# An antibody Fv against a putative phage protein

The target is a putative phage protein from Lactobacillaceae, and the sequence used may be one domain of it. Its site spans strands, loops and a few helical residues, mixing acidic patches with nonpolar side chains.

Target sequence: MLMPKPDYAIYPAVFSRDADDGYYVVTFPDVPDTISQGKTLTDAVKNAPDALGVALPDYSSYPTPTPLRDVQRAFPGDIVSLVGVDLRAARRKRRDSTVRKSVTIPQSLDHAARRAGINFSATLTEALERALEHRQN

Starting Fv: VH: EVQLVESGGGLVQPGGSLRLSCAASGFTSNFLFTHWVRQAPGKGLEWVARIMGDEDRIRYADSVKGRFTISADTSKNTAYLQMNSLRAEDTAVYYCSRVGSYGPNLLDVWGQGTLVTVSS VL: DIQMTQSPSSLSASVGDRVTITCRASQDIDYKLAWYQQKPGKAPKLLIYSYRTLLSGVPSRFSGSRSGTDFTLTISSLQPEDFATYYCQQTLRTPLTFGQGTKVEIK

A model of the two together, with the target as the first chain:
Amino acid sequence: MLMPKPDYAIYPAVFSRDADDGYYVVTFPDVPDTISQGKTLTDAVKNAPDALGVALPDYSSYPTPTPLRDVQRAFPGDIVSLVGVDLRAARRKRRDSTVRKSVTIPQSLDHAARRAGINFSATLTEALERALEHRQN
Amino acid sequence: EVQLVESGGGLVQPGGSLRLSCAASGFTSNFLFTHWVRQAPGKGLEWVARIMGDEDRIRYADSVKGRFTISADTSKNTAYLQMNSLRAEDTAVYYCSRVGSYGPNLLDVWGQGTLVTVSS
Amino acid sequence: DIQMTQSPSSLSASVGDRVTITCRASQDIDYKLAWYQQKPGKAPKLLIYSYRTLLSGVPSRFSGSRSGTDFTLTISSLQPEDFATYYCQQTLRTPLTFGQGTKVEIK
């Protein structure tokens, strides 16, 4: 059995305040073409993991993180911090597609749901997500 | 591994319009961070415009304000430069450049350029 | 706007020569200076960012330095592939501005 890819990755990120409008732009020296932003530093920090999650699942091998101190030396006036991402969630999000399922429900429930304008697929998806969340406890 | 290809250049009369495209291949983030830079024949580099993900974060050089419009379609990994009211001094090779790993105003990935000639 | 004054506009040099190109910013840009190389018919290529940090794959004969608002690109021993035009660029704010360029020609 081959070793699985890690479920979590951490990389240094550079948070550069844009002098034109005060936004923070987030870049990852070790992960090319991975960019995020936020109107505030808090927003930029919140958004940064998603940028990694979009980029990293396509890598055949993950880049070695540059030491944080070396990144700070290269960007002496910017905020430099570690950013982590849950790669299991990111892989699911990237491959998220719909499948058809055939289900049987009581006829009275079918009629009532149709009259109420309920979206069956959305409702089923929410119910399954809730059920899975419950089991992880 | 990101490659940029500009298209849409050509010969146009003064007052005319052209739309340039900058198509990216390879993986990119959810936001397009693109600059347009032009170079008149035998001259230096002149920054034209940038877009930083969405419309609210657009900037233009004074020489093109009101005439050029930059936009992006993230679902197609493509940035555009709509050029209206073209003038002879707009004649140049137009490059698109993508922000990569090193900061918002650093131009580390470039296309090969597309020539725009504005002449009667 | 931040103006970048680059000198010289051209120079002639021989293989093996030490070449120095200077760039002055009209106001403080901190460390936010890049150097580009451009060969005829090609797009510019980023060599140096943060005034001194070489991109991966750039030969160590290239170096950058700073004194206040004065920035210097040095090629310690010029090679045949280094004959090109070089531009500095401030990366601090828009409008992004470039030096006028320095054409390095074979003597």
């Amino acid at each position: 059995m081959l070793m699985p890819k890690p479920d979590y990755a951490i990389y240094p990120a550079v948070f550069s305040r844009d002098a034109d409008d005060g936004y923070y732009v987030v870049t990852f020296p070790d992960v090319p073409d991975t960019i995020s932003q936020g109107k505030t530093l808090t927003d930029a920090v919140k958004n940064a993991p998603d940028a990694l999650g979009v980029a990293l699942p396509d890598y055949s091998s993950y880049p070695t993180p540059t030491p944080l101190r070396d990144v700070q030396r290269a960007f002496p006036g910017d905020i430099v911090s570690l950013v982590g991402v849950d790669l299991r969630a990111a892989r699911r999000k990237r491959r998220d597609s719909t499948v058809r399922k055939s289900v049987t429900i009581p006829q009275s429930l079918d009629h009532a749901a149709r009259r109420a304008g309920i979206n069956f697929s959305a409702t089923l998806t929410e119910a399954l997500e809730r059920a899975l969340e419950h089991r992880q406890n | 591994e990101v490659q940029l290809v500009e298209s849409g250049g050509g010969l146009v009369q003064p007052g005319g319009s052209l739309r340039l495209s900058c198509a990216a291949s390879g993986f990119t983030s959810n936001f397009l961070f693109t600059h347009w830079v032009r170079q008149a024949p035998g001259k230096g580099l002149e920054w034209v415009a940038r877009i930083m993900g969405d419309e609210d974060r657009i900037r233009y050089a004074d020489s093109v304000k009101g005439r050029f419009t930059i936009s992006a379609d993230t679902s197609k990994n493509t940035a555009y430069l709509q050029m209206n009211s073209l003038r002879a001094e707009d004649t140049a090779v137009y490059y698109c450049s993508r922000v990569g790993s090193y900061g918002p105003n650093l131009l580390d990935v470039w296309g090969q350029g597309t020539l725009v000639t504005v002449s009667s | 706007d931040i103006q970048m004054t680059q000198s010289p506009s051209s120079l002639s040099a021989s293989v093996g020569d030490r070449v120095t190109i200077t760039c002055r910013a009209s106001q403080d840009i901190d460390y936010k200076l890049a150097w580009y190389q451009q060969k005829p018919g090609k797009a510019p290529k980023l060599l140096i960012y943060s005034y001194r940090t070489l991109l991966s794959g750039v030969p160590s004969r290239f170096s950058g330095s700073r004194s206040g608002t004065d920035f210097t690109l040095t090629i310690s021993s010029l090679q045949p592939e280094d004959f090109a035009t070089y531009y500095c660029q401030q990366t601090l704010r828009t409008p992004l501005t470039f030096g006028q360029g320095t054409k390095v020609e074979i003597k």

All structures and binding outcomes here come from computation, not measurement. Numbering is sequential along each chain. Binder residues are marked HC (heavy chain) or LC (light chain), and unmarked residues belong to the target.

At the start, HC Arg50 and HC Arg57 pair with the acidic cluster of Asp18, Asp20 and Asp21. HC Phe33 lies against Val25, Ile35 and Gln37, while the light chain reaches the stretch from Arg73 to Asp78. Each design is compared with the parent, the best design so far.

## HC Ser29Glu/Phe31Trp/Arg98Lys

This design comes out level with the parent in the prediction. In CDR-H1, the larger ring of HC Trp31 settles against Gln37, which phenylalanine only grazed. HC Glu29 stays as peripheral as serine, and HC Lys98 gives up a faint contact with Asp33. The starting Fv remains the parent.

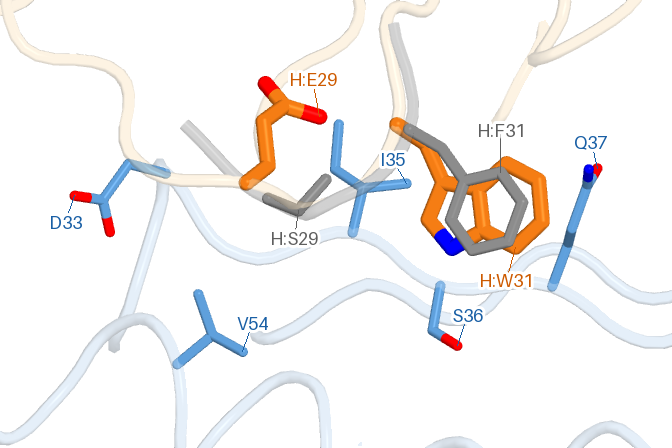
HC Ser29Glu/Phe31Trp near Asp33, Ile35 and Gln37, with old side chains gray, new ones orange and target residues blue. Only one of the repeated predictions is pictured each time, with dashes for its possible hydrogen bonds; the description keeps to bonds found in a majority of the models.

## HC Met52His/Arg57Lys/Ser101Leu

The prediction puts these edits behind the parent. HC Lys57 keeps the charge of arginine but loses its salt bridges to Asp18 and Asp21 and its hydrogen bond to Gln37, suggesting that the broad guanidinium group matters. HC His52 now bonds to Gln37, and HC Leu101 reaches Thr27 and Pro32, but HC Phe33 slips off Ile35 and Gln37.

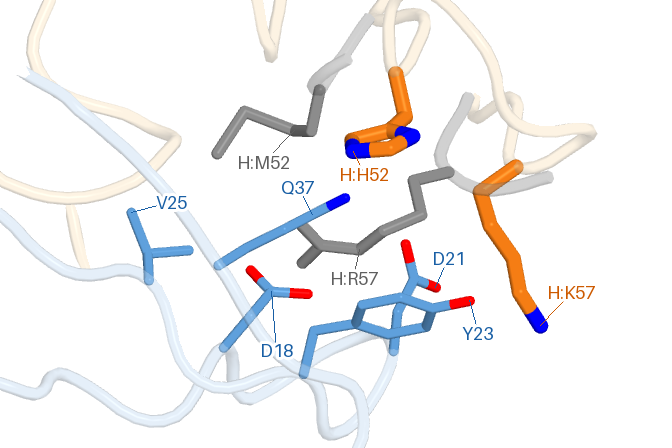
HC Arg57Lys/Met52His with Asp18, Asp21, Tyr23 and Gln37.

## HC Ser29His/Gly53Ser/Arg59Met

The result is a tie with the parent in the prediction. HC Met59 replaces a hydrogen bond to the Asp20 backbone with simple packing, so this CDR-H2 arginine appears dispensable. HC His29 only brushes the target, and HC Ser53 finds no stable partner.

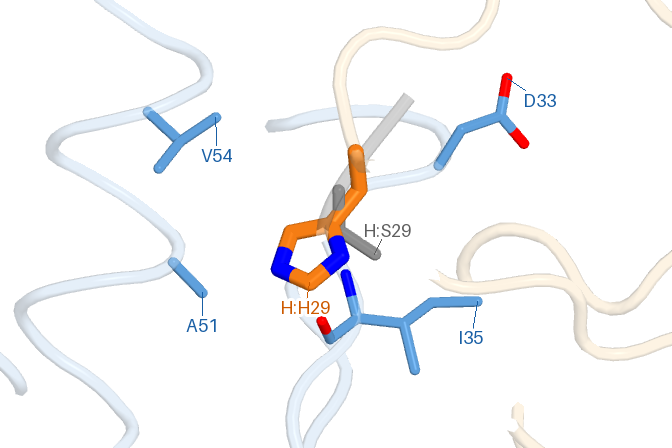
HC Ser29His beside Asp33, Ile35 and Ala51.

## HC Gly100Val/Ser101Asn and LC Tyr31Leu

This combination comes out ahead in the prediction and becomes the parent. In CDR-H3, glycine made only glancing contacts, whereas HC Val100 packs against Pro32 and Asp33 and forms a backbone-to-backbone hydrogen bond with Asp33. HC Asn101 goes from packing on Pro29 to bonding with its backbone, and its own backbone bonds to Thr27.

LC Leu31 keeps Pro76 but gives up the tyrosine's contacts with Phe75, Gly77 and Asp78, while HC Tyr102 moves onto Phe75. A better-seated CDR-H3 is a plausible cause, since valine restricts a backbone that glycine leaves flexible, but no edit is tested alone.

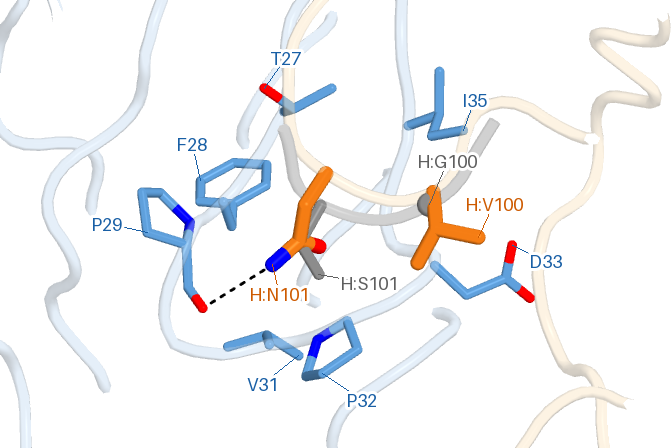
HC Ser101Asn/Gly100Val with Thr27, Pro29, Pro32 and Asp33.

## HC Leu32Gly/Met52Trp/Tyr102Leu

The predicted standing is unchanged, and the parent stays. HC Trp52 spreads across Val25, Ile35, Ser36 and Gln37, a surface that methionine hardly reached, and HC Leu102 keeps the tyrosine's contact with Phe75. Around HC Gly32, CDR-H1 gains hydrogen bonds but loses its earlier packing on Asp33 and Ile35, which may offset the added coverage.

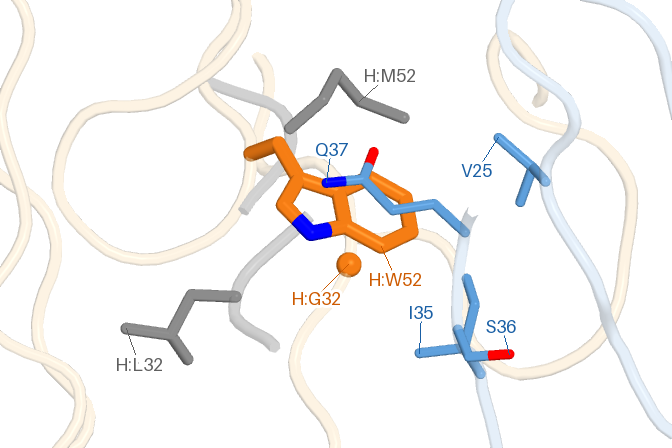
HC Met52Trp/Leu32Gly with Val25, Ile35, Ser36 and Gln37.

## HC Tyr102Phe and LC Arg52Asn/Thr94Ala

In the prediction, this design falls behind the parent. HC Phe102 still rests on Phe75, so the light chain is the likelier cause. The shorter LC Asn52 loses the arginine's hydrogen bond to the Arg73 backbone. In CDR-L3, LC Ala94 lacks a hydroxyl and loses the threonine's hydrogen bonding and packing with Asp20.

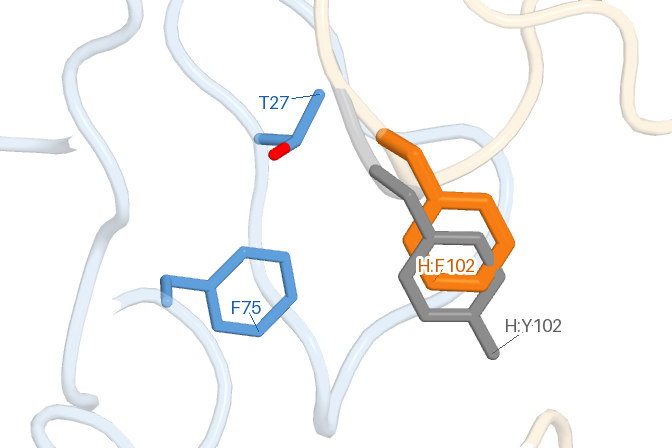
HC Tyr102Phe beside Thr27 and Phe75.

## HC Phe33Leu/Pro104Arg and LC Leu92Val

These edits also come out behind in the prediction. HC Arg104 adds hydrogen bonds to Ser16 and Arg17 and a salt bridge to Asp18. However, HC Leu33 largely withdraws from the strand surface that phenylalanine covered, and LC Val92 scarcely reaches Ala19. Lost packing, or the loss of proline's rigidity, may outweigh the polar gains.

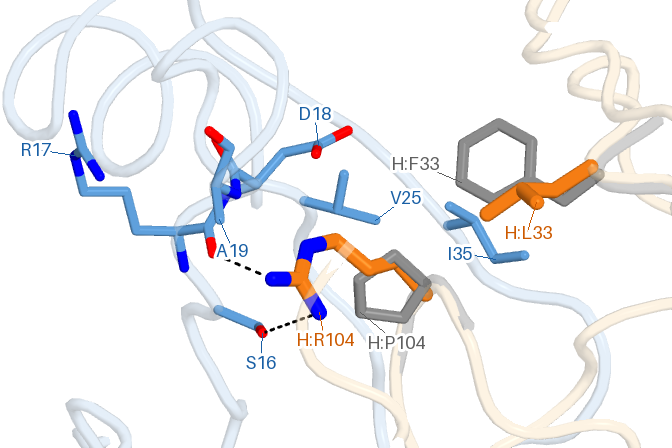
HC Pro104Arg/Phe33Leu with Ser16, Asp18, Val25 and Ile35, the old binder superposed on the new pose.

## HC Asp54Asn and LC Leu31Phe/Leu92Phe

Neither this design nor the parent leads in the prediction. LC Phe31 extends from Pro76 to Gly77, LC Phe92 covers Ala19 as leucine did, and HC Asn54 remains marginal near Gln37. The light-chain positions seem to accept aromatic rings without needing them.

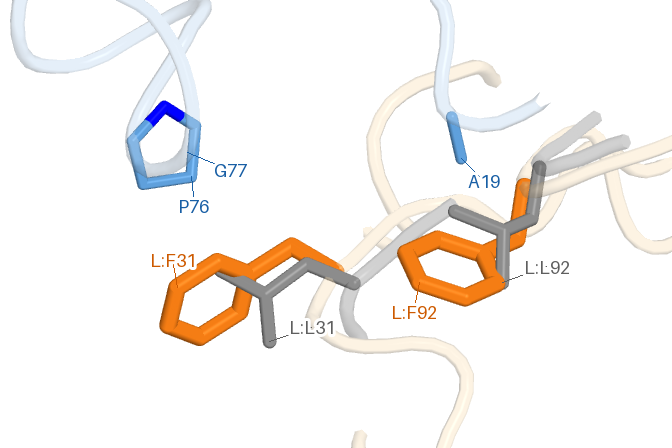
LC Leu31Phe/Leu92Phe with Ala19, Pro76 and Gly77.

## HC Tyr102Phe and LC Tyr49Ile/Arg93Thr

The prediction shows no real change. HC Phe102 and the framework residue LC Ile49 both keep contact with Phe75, so neither tyrosine hydroxyl looks necessary. LC Thr93 trades packing on Ala19 for a hydrogen bond to Asp20, from which HC Arg59 disengages.

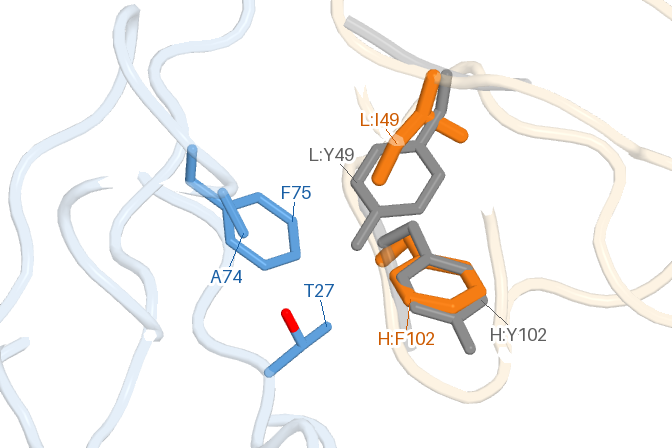
HC Tyr102Phe and LC Tyr49Ile with Thr27, Ala74 and Phe75.

## HC Thr28His/Asn101Asp/Asn105Lys

This design trails the parent in the prediction. HC Asp101 loses the asparagine's hydrogen bonds to Thr27 and Pro29 and makes no lasting contact. A carboxylate cannot donate to a backbone carbonyl as an amide can, which probably contributes. HC His28 keeps its backbone bond to Asp33, and HC Lys105 stays clear of the target.

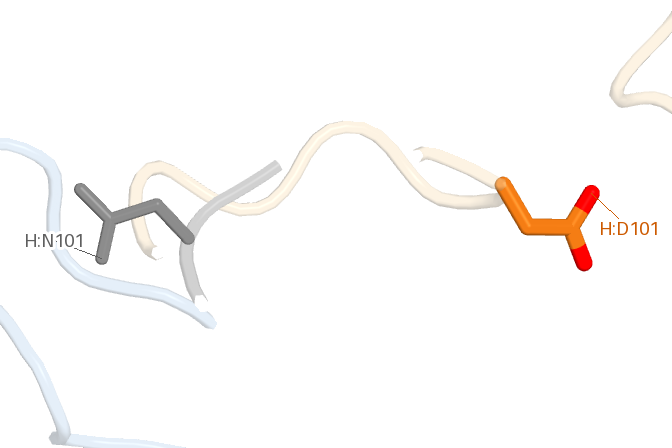
HC Asn101Asp, with the old binder superposed on the new pose and no target residue near enough to draw.

## HC Arg50Lys and LC Tyr49Glu/Thr53Pro

The design holds even with the parent in the prediction and is not carried forward. HC Lys50 preserves the salt bridges to Asp18 and Asp20. LC Glu49 leaves Phe75 and LC Pro53 leaves Ala74, while LC Leu55 gains Pro29 and HC Pro104 gains Ser16. The contacts do not clearly explain why the losses cost so little.

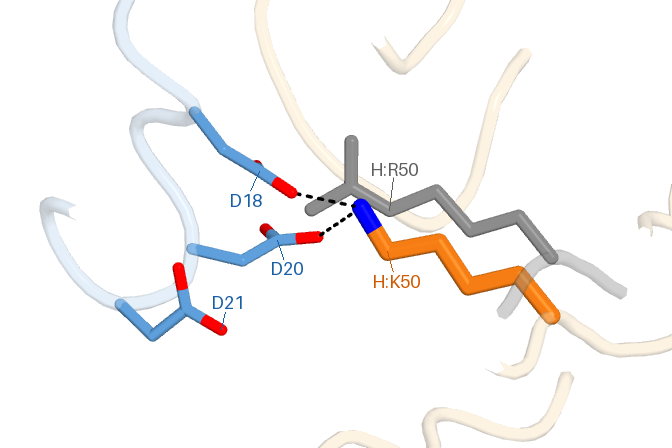
HC Arg50Lys facing Asp18, Asp20 and Asp21.

## HC Tyr102Leu/Gly103Ala and LC Thr53Ser

The prediction places this design ahead, making it the new parent. HC Leu102 keeps Phe75 and takes over the backbone hydrogen bond to Thr27 from HC Asn101. HC Ala103 touches the target only lightly, and LC Ser53 holds Ala74 as threonine did.

Nearby, HC Val99 packs on Ile35, HC Asn101 on Pro29 and HC Pro104 on Ser16, although HC Val100 stops packing on Asp33. CDR-H3 appears to settle more closely, perhaps stiffened by alanine. HC Tyr102Leu appeared earlier in a level design, so it cannot be credited alone.

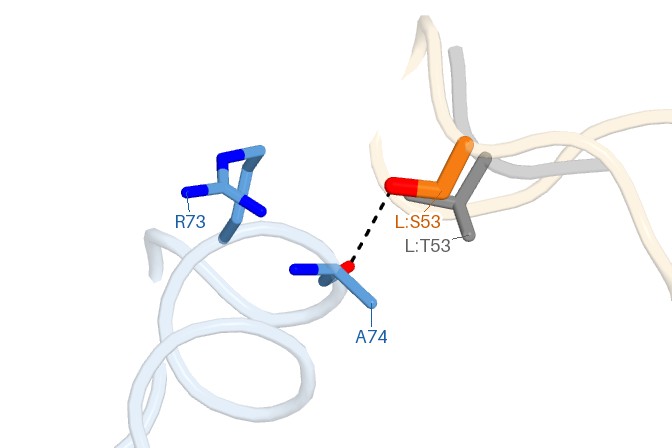
LC Thr53Ser beside Arg73 and Ala74.

## HC Phe31Ser/Val99Leu and LC Leu31Tyr

These edits finish level in the prediction, leaving the parent in place. HC Ser31 gives up the ring's packing on Ile35, Ser36 and Gln37. The longer HC Leu99 adds Thr27 to its Ile35 contact, and LC Tyr31 adds Gly77. The gains and losses may cancel.

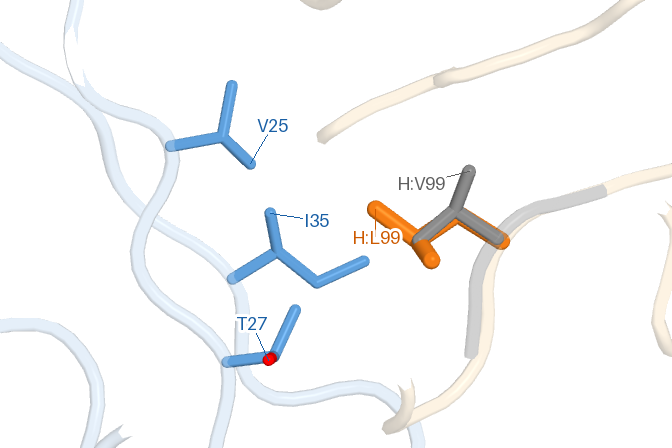
HC Val99Leu with Val25, Thr27 and Ile35.

## HC Ser29Glu/Val99Gly and LC Arg93Ser

This design comes out far behind in the prediction. HC Glu29 loses the serine's hold on Asp33 and sits near the like-charged Asp58. HC Gly99 has no side chain to cover Ile35, and neighboring HC Val100 loses its backbone bond to Asp33. LC Ser93 loosens from Ala19.

HC Ser29Glu was tolerated in the first design, when that position was still peripheral. Any repulsion therefore seems to depend on context, and an unseated CDR-H3 may matter as much.

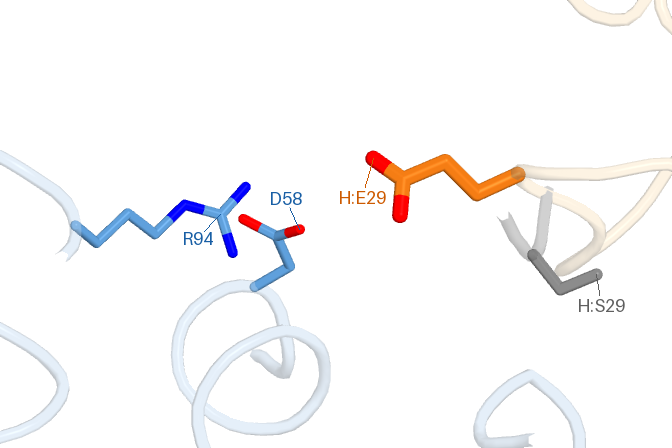
HC Ser29Glu with Asp58 and Arg94, the old binder superposed on the new pose.

## HC Ala103Thr and LC Leu31Tyr/Ser53Trp

The parent stays in front, as this design comes out behind in the prediction. LC Tyr31 gains hydrogen bonds to Gly77 and Asp78, but LC Trp53 trades the serine's bond to the Ala74 backbone for packing on Arg73 and Ala74. HC Thr103 meets Phe75 as HC Leu102 leaves it, and LC Tyr49 and LC Ser50 lose packing. The added bulk may crowd this region.

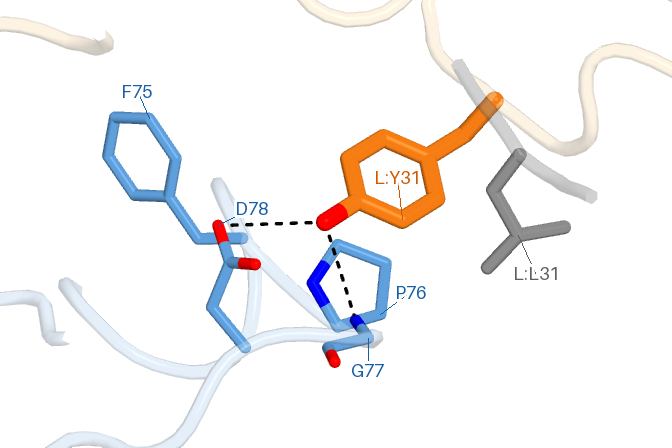
LC Leu31Tyr with Phe75, Pro76, Gly77 and Asp78.

## HC Thr28Ile/Asn101Thr and LC Tyr49Arg

The prediction leaves this design far behind the parent. HC Thr101 shifts to Pro32 and loses the asparagine's hydrogen bond and packing with Pro29. HC Ile28 no longer bonds to Asp33, and HC Ser29 lets go as well. LC Arg49 keeps Phe75 and bonds to the Ala74 backbone, so the heavy-chain losses are the more likely cause.

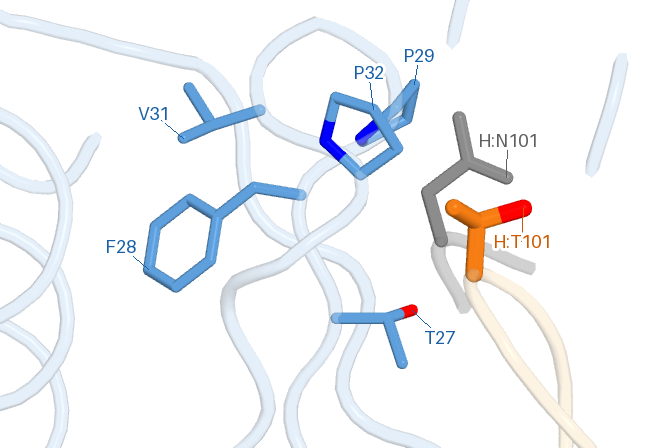
HC Asn101Thr with Thr27, Pro29 and Pro32.

## The best design

The best design carries HC Gly100Val/Ser101Asn/Tyr102Leu/Gly103Ala and LC Tyr31Leu/Thr53Ser. It comes out ahead of the starting Fv in the prediction, with a confidently modelled interface.

Final sequence: VH: EVQLVESGGGLVQPGGSLRLSCAASGFTSNFLFTHWVRQAPGKGLEWVARIMGDEDRIRYADSVKGRFTISADTSKNTAYLQMNSLRAEDTAVYYCSRVVNLAPNLLDVWGQGTLVTVSS VL: DIQMTQSPSSLSASVGDRVTITCRASQDIDLKLAWYQQKPGKAPKLLIYSYRSLLSGVPSRFSGSRSGTDFTLTISSLQPEDFATYYCQQTLRTPLTFGQGTKVEIK

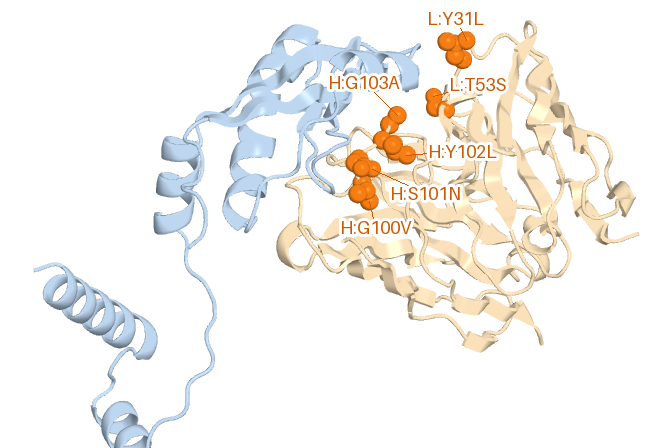
The whole final complex, with the target pale blue, the binder pale orange and side chains that differ from the start as orange spheres.

## What this target wants from a binder

The predictions favor a CDR-H3 fitted closely to the stretch from Thr27 to Ile35, though grouped edits make each preference an inference. That means an aliphatic side chain at HC 99 for Ile35, valine at HC 100 for Pro32, and asparagine at HC 101 for the Pro29 backbone. A nonpolar HC 102 covers Phe75, followed by a small HC 103 and HC Pro104. Alongside, HC Thr28 and HC Ser29 hold Asp33, and the aromatic HC Phe33 covers Val25 and Ile35.

At the acidic cluster, the predictions favor arginine at HC 57, either arginine or lysine at HC 50, and the hydroxyl of LC Thr94. Near Arg73 and Ala74, they favor the long LC Arg52 and a compact LC 53.

They disfavor glycine at HC 99, aspartate or threonine at HC 101, a smaller HC 33, and added bulk at HC 103 together with LC 53. Acid at HC 29 is a risk once that residue engages Asp33. Extra contacts bring no predicted gain in these designs when established ones are lost in exchange.